# Variants of an antibody Fv against biotin carboxyl carrier protein

The target was the biotin carboxyl carrier protein of acetyl-CoA carboxylase from Rhodobacterales.

Target sequence: MAAPAPAAGSATEDPASHPGAVTSPMVGTVYMQAEPGAPAFVSVGTQVSEGDTLLIIEAMKTMNHIPAPRGGTVKRILIEDGAAVEYGAPLMIIE

Starting Fv, with heavy (HC) and light (LC) chains each numbered sequentially: VH: QVQLQQSGPRLVRPSQTLSLTCAISGDSVSSRRTAWSWIRQSPSRGLEWLGRTMYLLSWMDDYAVSVKSRITVNPDTSRNQFTLQLNSVTPEDTALYYCARVSKPEDDLSKLSFYWGQGTLVTVSS VL: QSALTQPASVSGSPGQSITISCTGTSSDVRKIEFVSWYQQHPDKAPKVLLYEATKRQSGVSSRFSGSKSGNTASLTISGLQAEDQADYHCSSYLDGSHLVFGGGTKLTVL

Co-folded model of the target and the binder:
Amino acid sequence: MAAPAPAAGSATEDPASHPGAVTSPMVGTVYMQAEPGAPAFVSVGTQVSEGDTLLIIEAMKTMNHIPAPRGGTVKRILIEDGAAVEYGAPLMIIE
Amino acid sequence: QVQLQQSGPRLVRPSQTLSLTCAISGDSVSSRRTAWSWIRQSPSRGLEWLGRTMYLLSWMDDYAVSVKSRITVNPDTSRNQFTLQLNSVTPEDTALYYCARVSKPEDDLSKLSFYWGQGTLVTVSS
Amino acid sequence: QSALTQPASVSGSPGQSITISCTGTSSDVRKIEFVSWYQQHPDKAPKVLLYEATKRQSGVSSRFSGSKSGNTASLTISGLQAEDQADYHCSSYLDGSHLVFGGGTKLTVL
């Protein structure tokens, strides 16, 4: 009989395909702020310009600042401080 | 228990370098999610954050704009301590200096843990 | 011009409640949810009472509580006691990264 379809989530629930999605360019660990106790770089509602730091990903013994790919408003944040992410993981939505 | 013990000279002449040490017990200076800071207090400016270092695979420093041309915060993993170096001091640098630790406990990243050293009064005078 | 404004002094009698305010004067400190409160007795280092506006540090009495409204964070001390006489400081972050302090408030217990 037919092979089972992949059990992956539906396309309608894939935030990485959203036009405003910012996705992880690497495997690593997320840091949402510059230091313990400091505010996150962004929150829902934050206005950003292209190049603004959104978060840091620790990968391969380096700390990588992840910039906004364009200006806009942070509409959703899809990860938490300390989260492990894979390449292509959706991080947030900027529109 | 984490403890921070300060040491260093109490009198420094103008134009010289102020150097203070903060020795750490009960924790490592390279602990994850931990910032090691220097803060000073004077009657004219109150409490003033000077800068900090922290280890995230490498030493990452940040300094207050008012002193960043003159300040260095140095970790020392072999002695488990960190130091403040402030160059070209003037009498306006006279203050009570504190070292401090802020960290997120590994068992609950929603919390913060704080420790302060005992303070060192440094006078900058001829 | 200070980024955080506190009253210079407040006073109260034993058993009463008092409130100390910390008001941001710049958009750079608009997230008052990151205000921390410190108690400092003479000749002692500051001790953290609250962080993130309302979270009490471990070991701090429930008589100390925090609140926020608009651009102002507040520290309330209920059941005022003689040992509460001290200087009280607030802090927050300028531009989300550099710590700044208010000017401090001297609390006198009458």
């Amino acid at each position: 009989m037919a092979a089972p379809a992949p059990a992956a989530g539906s396309a309608t629930e894939d935030p990485a395909s959203h036009p405003g999605a910012v996705t992880s360019p690497m495997v690593g660990t997320v840091y949402m702020q510059a230091e313990p106790g400091a505010p996150a770089f962004v929150s829902v509602g934050t206005q950003v310009s292209e190049g603004d730091t959104l978060l840091i990903i620790e990968a391969m013994k380096t700390m990588n600042h992840i910039p906004a790919p364009r200006g806009g408003t942070v509409k959703r944040i899809l990860i938490e401080d300390g989260a492990a992410v894979e390449y292509g993981a959706p991080l947030m939505i900027i529109e | 228990q984490v403890q921070l013990q300060q040491s260093g000279p109490r009198l420094v002449r103008p134009s010289q370098t102020l150097s203070l040490t903060c020795a750490i017990s009960g924790d490592s200076v390279s602990s994850r999610r931990t910032a090691w800071s220097w803060i000073r207090q004077s009657p004219s400016r109150g409490l003033e954050w000077l800068g900090r270092t922290m280890y995230l695979l490498s030493w990452m420093d940040d300094y207050a704009v008012s002193v960043k041309s003159r300040i260095t915060v140095n970790p020392d993993t072999s002695r488990n301590q960190f130091t403040l170096q402030l160059n070209s001091v003037t009498p306006e640098d006279t203050a009570l200096y504190y070292c401090a630790r802020v960290s997120k406990p590994e068992d609950d990243l929603s919390k913060l843990s704080f420790y302060w050293g005992q303070g060192t009064l440094v006078t900058v005078s001829s | 011009q200070s980024a955080l404004t506190q009253p210079a002094s407040v006073s109260g009698s034993p058993g009463q409640s008092i409130t100390i305010s910390c008001t941001g004067t710049s958009s750079d400190v608009r997230k008052i949810e990151f205000v921390s409160w410190y108690q400092q007795h003479p000749d002692k280092a500051p001790k953290v009472l609250l962080y993130e506006a309302t979270k009490r540090q471990s070991g701090v009495s429930s008589r100390f509580s925090g609140s926020k409204s608009g651009n102002t964070a507040s520290l309330t001390i209920s059941g005022l006691q003689a040992e509460d006489q001290a200087d009280y400081h607030c802090s927050s972050y300028l531009d989300g990264s550099h710590l700044v302090f208010g000017g401090g408030t001297k609390l006198t217990v009458l």

All structures and binding effects were computed, not measured, and may be mistaken.

## 1. LC Gly96

With lysine in place of LC Gly96, the mutant was predicted to bind more tightly than the starting Fv and became the reference. The CDR-L3 glycine had only grazed target Ala38 and Pro39. Lysine hydrogen-bonded to the backbone of target Phe41, so its reach probably secured a stretch of loop inaccessible to glycine.

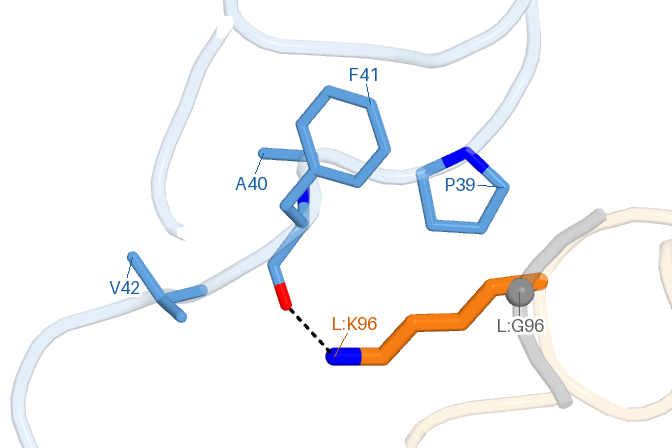
Lysine (orange) in place of LC Gly96 (gray), with target Pro39 to Val42 in blue. Only one of the repeated predictions is pictured each time, with dashes for its possible hydrogen bonds; a bond that most other predictions lack is treated as absent in the text.

## 2. LC Tyr93

Leucine in place of LC Tyr93 came out far behind in the prediction. The CDR-L3 tyrosine had rested against target Gly37, Ala38 and Pro39, a surface that plausibly suits a flat ring better than a branched side chain. The mutant could not be placed reliably, leaving its contacts unknown.

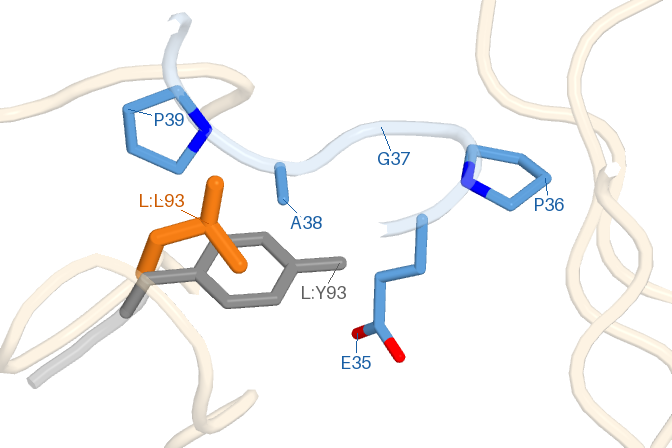
Leucine in place of LC Tyr93, overlaid on the reference pose beside target Glu35 to Pro39.

## 3. HC Val102

Computed binding went down with tyrosine in place of HC Val102. The CDR-H3 valine had sat against target Pro36, which tyrosine hardly met despite its size. The larger ring may not have fitted the space beside the proline.

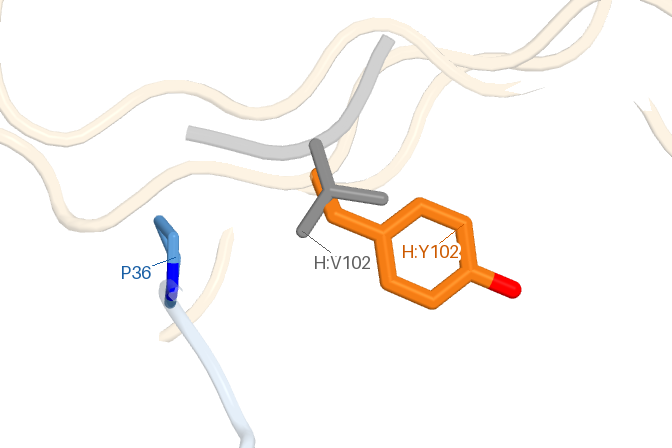
Tyrosine in place of HC Val102, near target Pro36.

## 4. HC Leu57

Alanine in place of HC Leu57 came out far ahead in the prediction and was carried forward. Both residues lay against target Lys61, Thr62 and Met63, so the difference appeared elsewhere in CDR-H2. HC Leu56 gained contact with target Ile56 and Glu58, and HC Met60 with target Met63. Trimming the side chain probably let the loop settle closer to the target's strands.

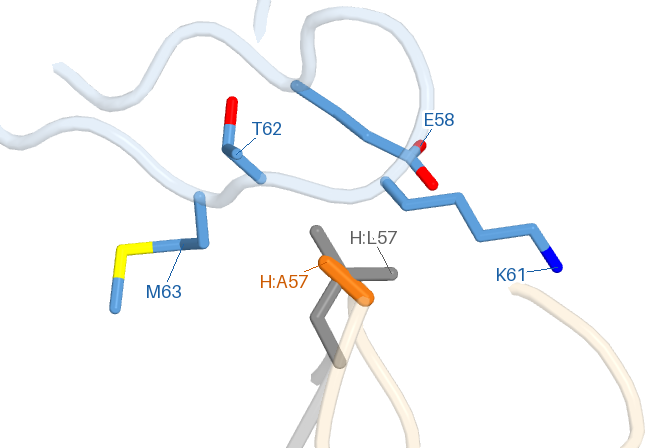
Alanine in place of HC Leu57, with target Glu58, Lys61, Thr62 and Met63.

## 5. HC Met54, HC Ala57 and LC Phe34

A mutant with valine in place of HC Met54, leucine in place of HC Ala57 and arginine in place of LC Phe34 was predicted to bind much more weakly. Valine lost methionine's packing against target Glu35 and Pro36, leucine lost target Lys61, and arginine kept target Pro39 but not Ala38. HC Leu56 also left target Glu58. Reversing the favorable alanine change probably contributed, although the effects were not separated.

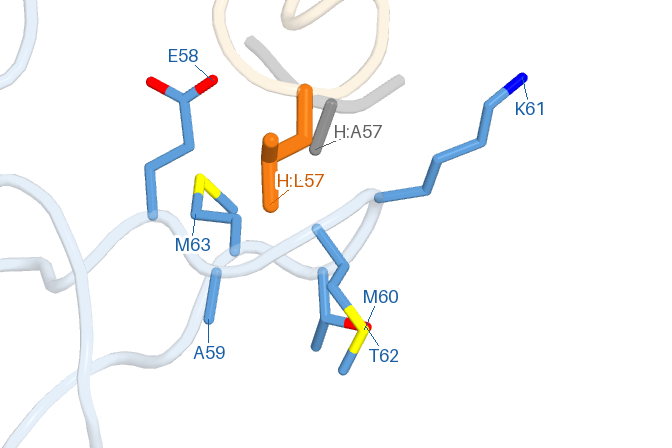
Leucine in place of HC Ala57, beside target Glu58 to Met63.

## 6. HC Arg33, Met54 and Leu112

Computed binding fell steeply with tyrosine in place of HC Arg33, aspartate in place of HC Met54 and arginine in place of HC Leu112. The original residues had together covered target Tyr31 and Glu35 to Gly37. No dependable structure emerged, but charges beside target Pro36 and an acid near target Glu35 were plausible liabilities.

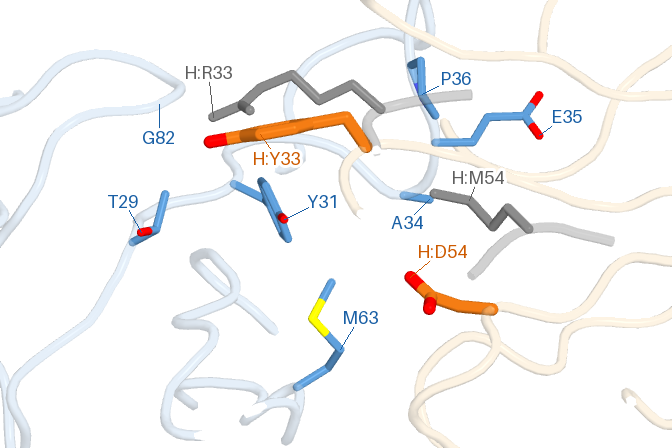
Tyrosine in place of HC Arg33 and aspartate in place of HC Met54, with target Tyr31, Glu35 and Pro36.

## 7. LC Tyr93

Serine in place of LC Tyr93 was expected to hurt binding greatly. It retained target Pro39 but gave up Gly37 and Ala38, while HC Asp62 came near the similarly charged target Glu35. Together with the leucine result, this suggested that the position needed the breadth of tyrosine's ring, which neither a small hydroxyl-bearing residue nor an aliphatic one supplied.

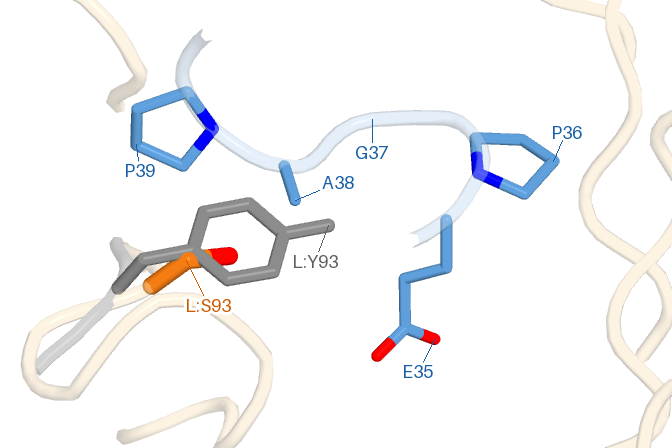
Serine in place of LC Tyr93, alongside target Glu35 to Pro39.

## 8. HC Leu56

Isoleucine in place of HC Leu56 left computed binding essentially unchanged, and the reference kept leucine. Isoleucine still met target Tyr31, Glu58 and Met63, while HC Met60 took over contact with target Ile56. LC Tyr93 gained a hydrogen bond to target Glu35, without net benefit. This largely nonpolar patch apparently accepted either isomer.

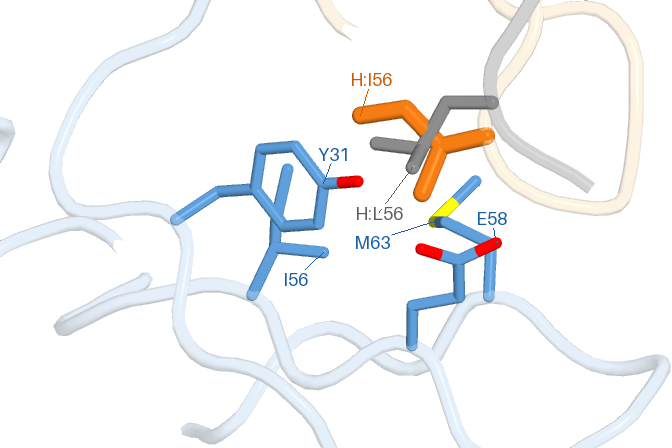
Isoleucine in place of HC Leu56, among target Tyr31, Ile56, Glu58 and Met63.

## 9. HC Met60, HC Ser103 and LC Phe34

With glutamine in place of HC Met60, lysine in place of HC Ser103 and tyrosine in place of LC Phe34, computed binding went up, and all three changes entered the reference. The CDR-L1 tyrosine preserved ring contact with target Ala38 and Pro39 and added a hydrogen bond to the backbone of target Ala40. LC Tyr93 gained another to the backbone of target Gly37.

Glutamine loosened contact with target Met63, and lysine, like serine, only brushed target Pro36. HC Met54 lost that proline, and HC Asp62 approached target Glu35. The backbone bonds offered a plausible explanation, but no change was tested alone.

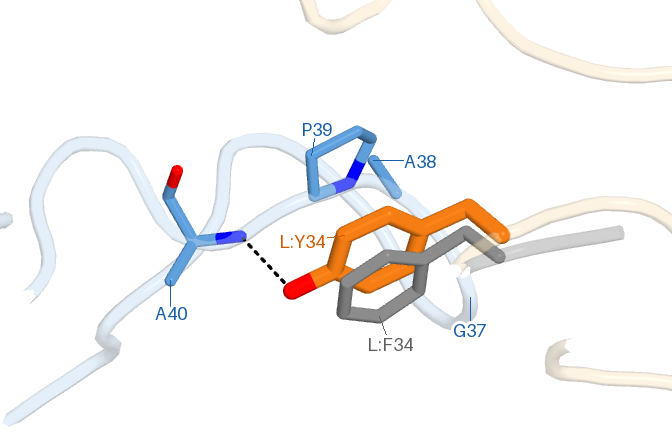
Tyrosine in place of LC Phe34, with target Gly37 to Ala40.

## 10. HC Met54

Tyrosine in place of HC Met54 was predicted to bind far more weakly than the reference. Methionine had leaned on target Glu35. Tyrosine kept that contact and added packing and a backbone hydrogen bond at target Ala34, so the contacts did not explain the loss.

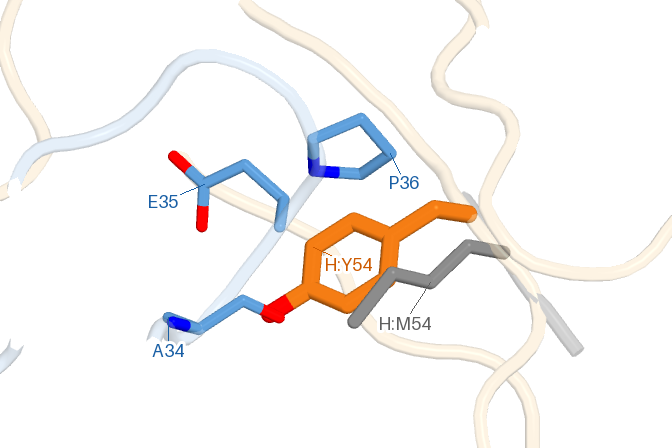
Tyrosine in place of HC Met54, near target Ala34, Glu35 and Pro36.

## 11. HC Arg32, Leu56 and Val102

Combining tyrosine in place of HC Arg32, asparagine in place of HC Leu56 and tyrosine in place of HC Val102 put the mutant far behind in the prediction. Its position on the target was uncertain. Arginine had provided a hydrogen bond to target Tyr31 and a salt bridge to target Glu58, and leucine had covered the adjoining nonpolar patch. Replacing the valine beside target Pro36 with tyrosine had already been unfavorable alone.

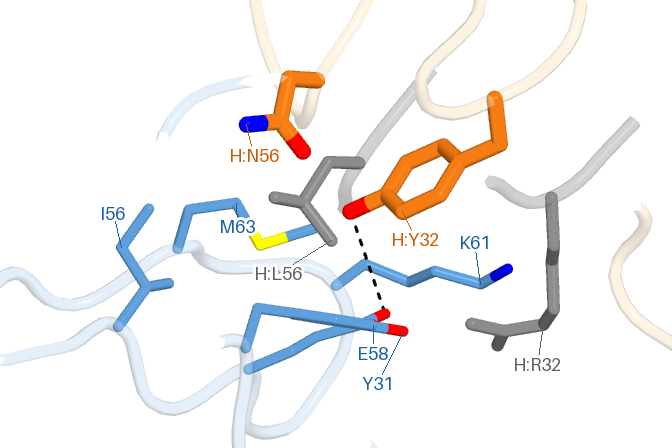
Asparagine in place of HC Leu56 and tyrosine in place of HC Arg32, with target Tyr31, Ile56, Glu58 and Met63.

## 12. HC Arg32, HC Leu56 and LC Lys96

Proline in place of HC Arg32, tyrosine in place of HC Leu56 and asparagine in place of LC Lys96 were together expected to hurt binding. Proline made no lasting contact, forfeiting arginine's bonds to target Tyr31 and Glu58. Tyrosine exchanged target Ile56 and Glu58 for Pro36, and the shorter asparagine lost the backbone bond to target Phe41. Any of these losses could have mattered.

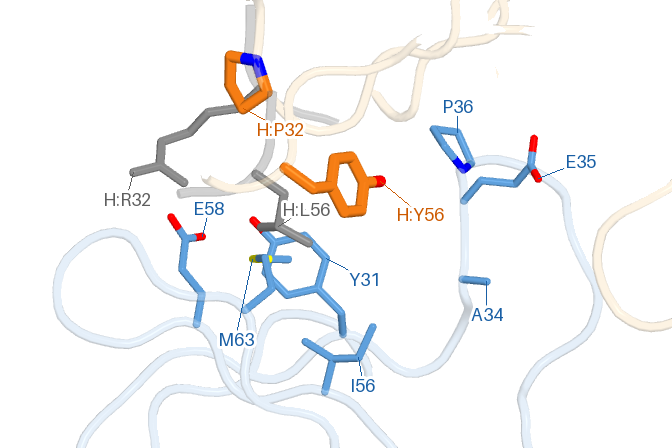
Tyrosine in place of HC Leu56 and proline in place of HC Arg32, with target Tyr31, Pro36, Glu58 and Met63.

## 13. HC Ala35

The mutant with leucine in place of HC Ala35 came out behind in the prediction. Alanine had scarcely reached target Pro36, whereas leucine pressed against target Glu35 and Pro36. However, HC Arg52 and HC Val102 lost their packing on those residues, and LC Tyr93 lost its bond to target Gly37. The added bulk seemingly displaced useful neighbors.

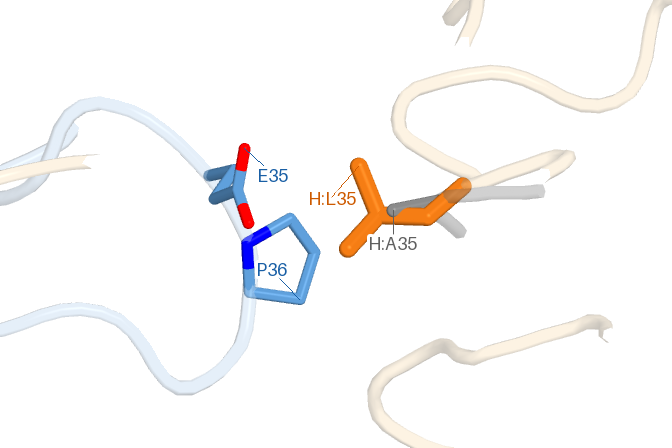
Leucine in place of HC Ala35, beside target Glu35 and Pro36.

## 14. HC Met54, Ala57 and Lys104

Computed binding dropped sharply with isoleucine in place of HC Met54, methionine in place of HC Ala57 and serine in place of HC Lys104. Isoleucine maintained contact with target Glu35, but the new methionine lost target Met63, and serine lacked lysine's bonds to target Gln33 and Asp81. Renewed bulk at HC position 57 and the missing polar contacts may both have contributed.

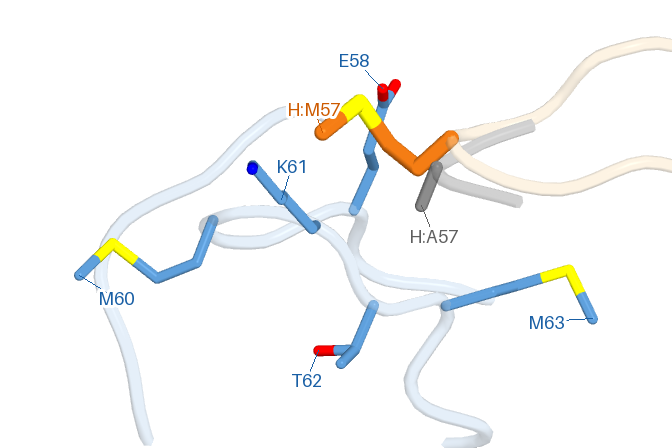
Methionine in place of HC Ala57, with target Glu58, Lys61, Thr62 and Met63.

## 15. HC Arg33

With leucine in place of HC Arg33, the Fv was predicted to bind more weakly. Both side chains rested on target Tyr31, so the contacts gave no clear cause. Arginine had paired with target Asp81 in the starting model, hinting that its charge was useful near this acidic surface.

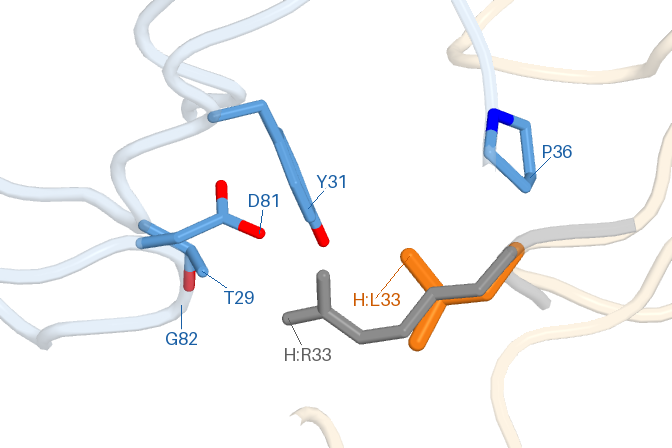
Leucine in place of HC Arg33, near target Tyr31, Pro36 and Asp81.

## 16. HC Arg33, Leu56 and Val102

Tryptophan in place of HC Arg33, glutamine in place of HC Leu56 and isoleucine in place of HC Val102 together came out far behind in the prediction. Tryptophan spread from target Tyr31 across Gln33 to Pro36, Ile56 and Met63. Glutamine retained only target Met63, and isoleucine stayed on target Pro36. HC Arg52 lost its packing on target Glu35, and HC Lys104 its bond to target Gln33. Tryptophan's wider footprint evidently did not make up for the disruption.

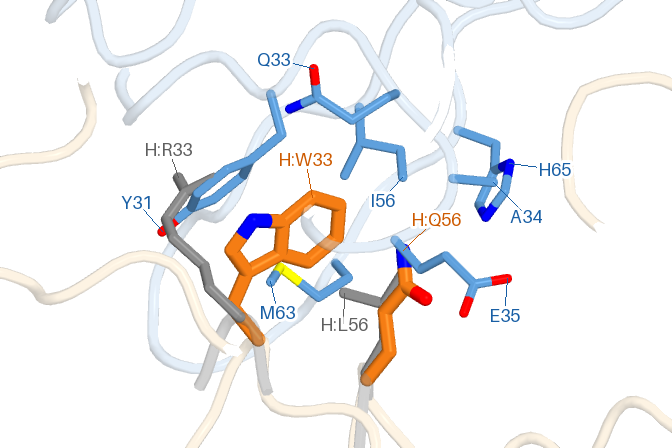
Tryptophan in place of HC Arg33 and glutamine in place of HC Leu56, with the reference overlaid on the mutant pose near target Tyr31, Ile56 and Met63.

## 17. HC Lys104

On its own, serine in place of HC Lys104 lowered computed binding. The CDR-H3 lysine had hydrogen-bonded to target Gln33, lain along target Pro36 and formed a salt bridge with target Asp81. Serine merely skimmed the proline, and new contacts from HC Leu109 to target Tyr31 and Asp81 did not compensate. Both length and charge probably mattered.

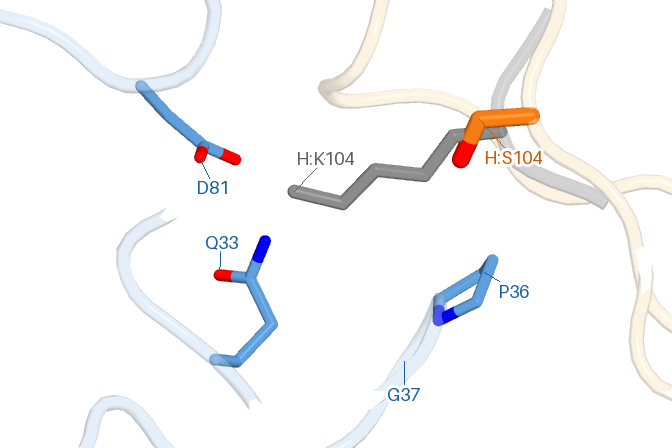
Serine in place of HC Lys104, with target Gln33, Pro36, Gly37 and Asp81.

## 18. HC Leu112

Aspartate in place of HC Leu112 was expected to hurt binding severely. Leucine had covered target Pro36 and Gly37, whereas aspartate held no stable contact. HC Val102 also lost the proline, and hydrogen bonds from HC Lys104 and LC Tyr93 disappeared. Because burying a carboxylate against a nonpolar turn is costly, the surrounding interface may have loosened.

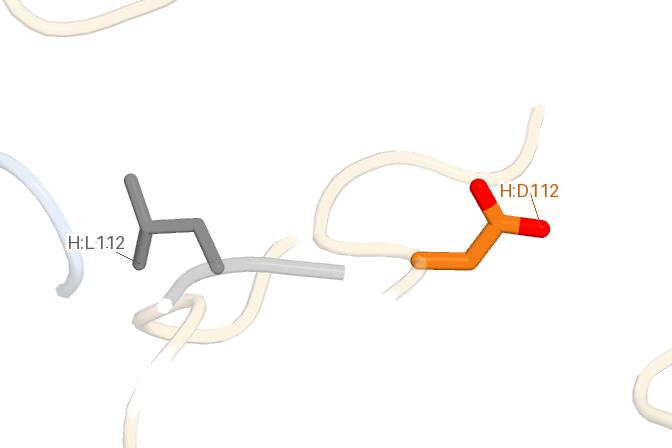
Aspartate in place of HC Leu112, with the reference overlaid on the mutant pose.

## The resulting design and what the predictions favored

Mutant 9 was the best overall and was predicted to bind far more tightly than the starting Fv. It carried HC Ala57, Gln60 and Lys103, together with LC Tyr34 and Lys96.

Final sequence: VH: QVQLQQSGPRLVRPSQTLSLTCAISGDSVSSRRTAWSWIRQSPSRGLEWLGRTMYLASWQDDYAVSVKSRITVNPDTSRNQFTLQLNSVTPEDTALYYCARVKKPEDDLSKLSFYWGQGTLVTVSS VL: QSALTQPASVSGSPGQSITISCTGTSSDVRKIEYVSWYQQHPDKAPKVLLYEATKRQSGVSSRFSGSKSGNTASLTISGLQAEDQADYHCSSYLDKSHLVFGGGTKLTVL

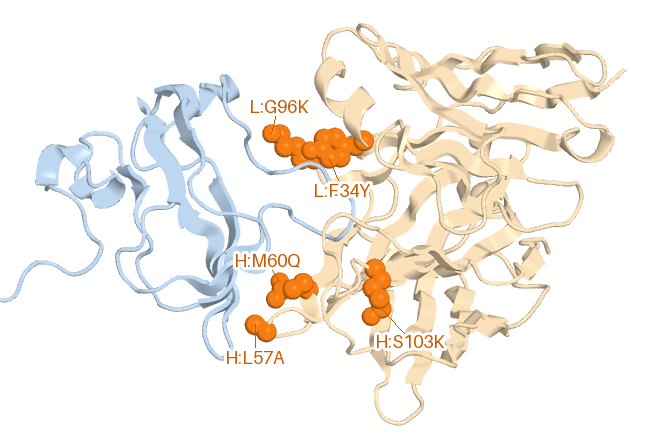
The final complex, with the target pale blue, the binder pale orange and side chains differing from the start as orange spheres.

The predictions favored a binder that enclosed the target loop from Gln33 to Phe41. Aliphatic HC Val102 and Leu112 met target Pro36, while aromatic LC Tyr93 and Tyr34 covered target Ala38 and Pro39. These tyrosines and the long LC Lys96 also hydrogen-bonded to the loop's backbone. Against the target's strands, the preference was for leucine or isoleucine at HC position 56 beside a small residue at 57. Basic HC Arg32, Arg52 and Lys104 paired with target Glu58, Glu35 and Asp81, respectively, although only the lysine was tested alone. Arginine was also preferred to leucine at HC position 33.

The predictions disfavored removing the ring at LC position 93, placing an acid at HC position 112, and adding bulk at HC positions 35, 54, 57 or 102. Extra contacts from a larger side chain were no assurance of better computed binding.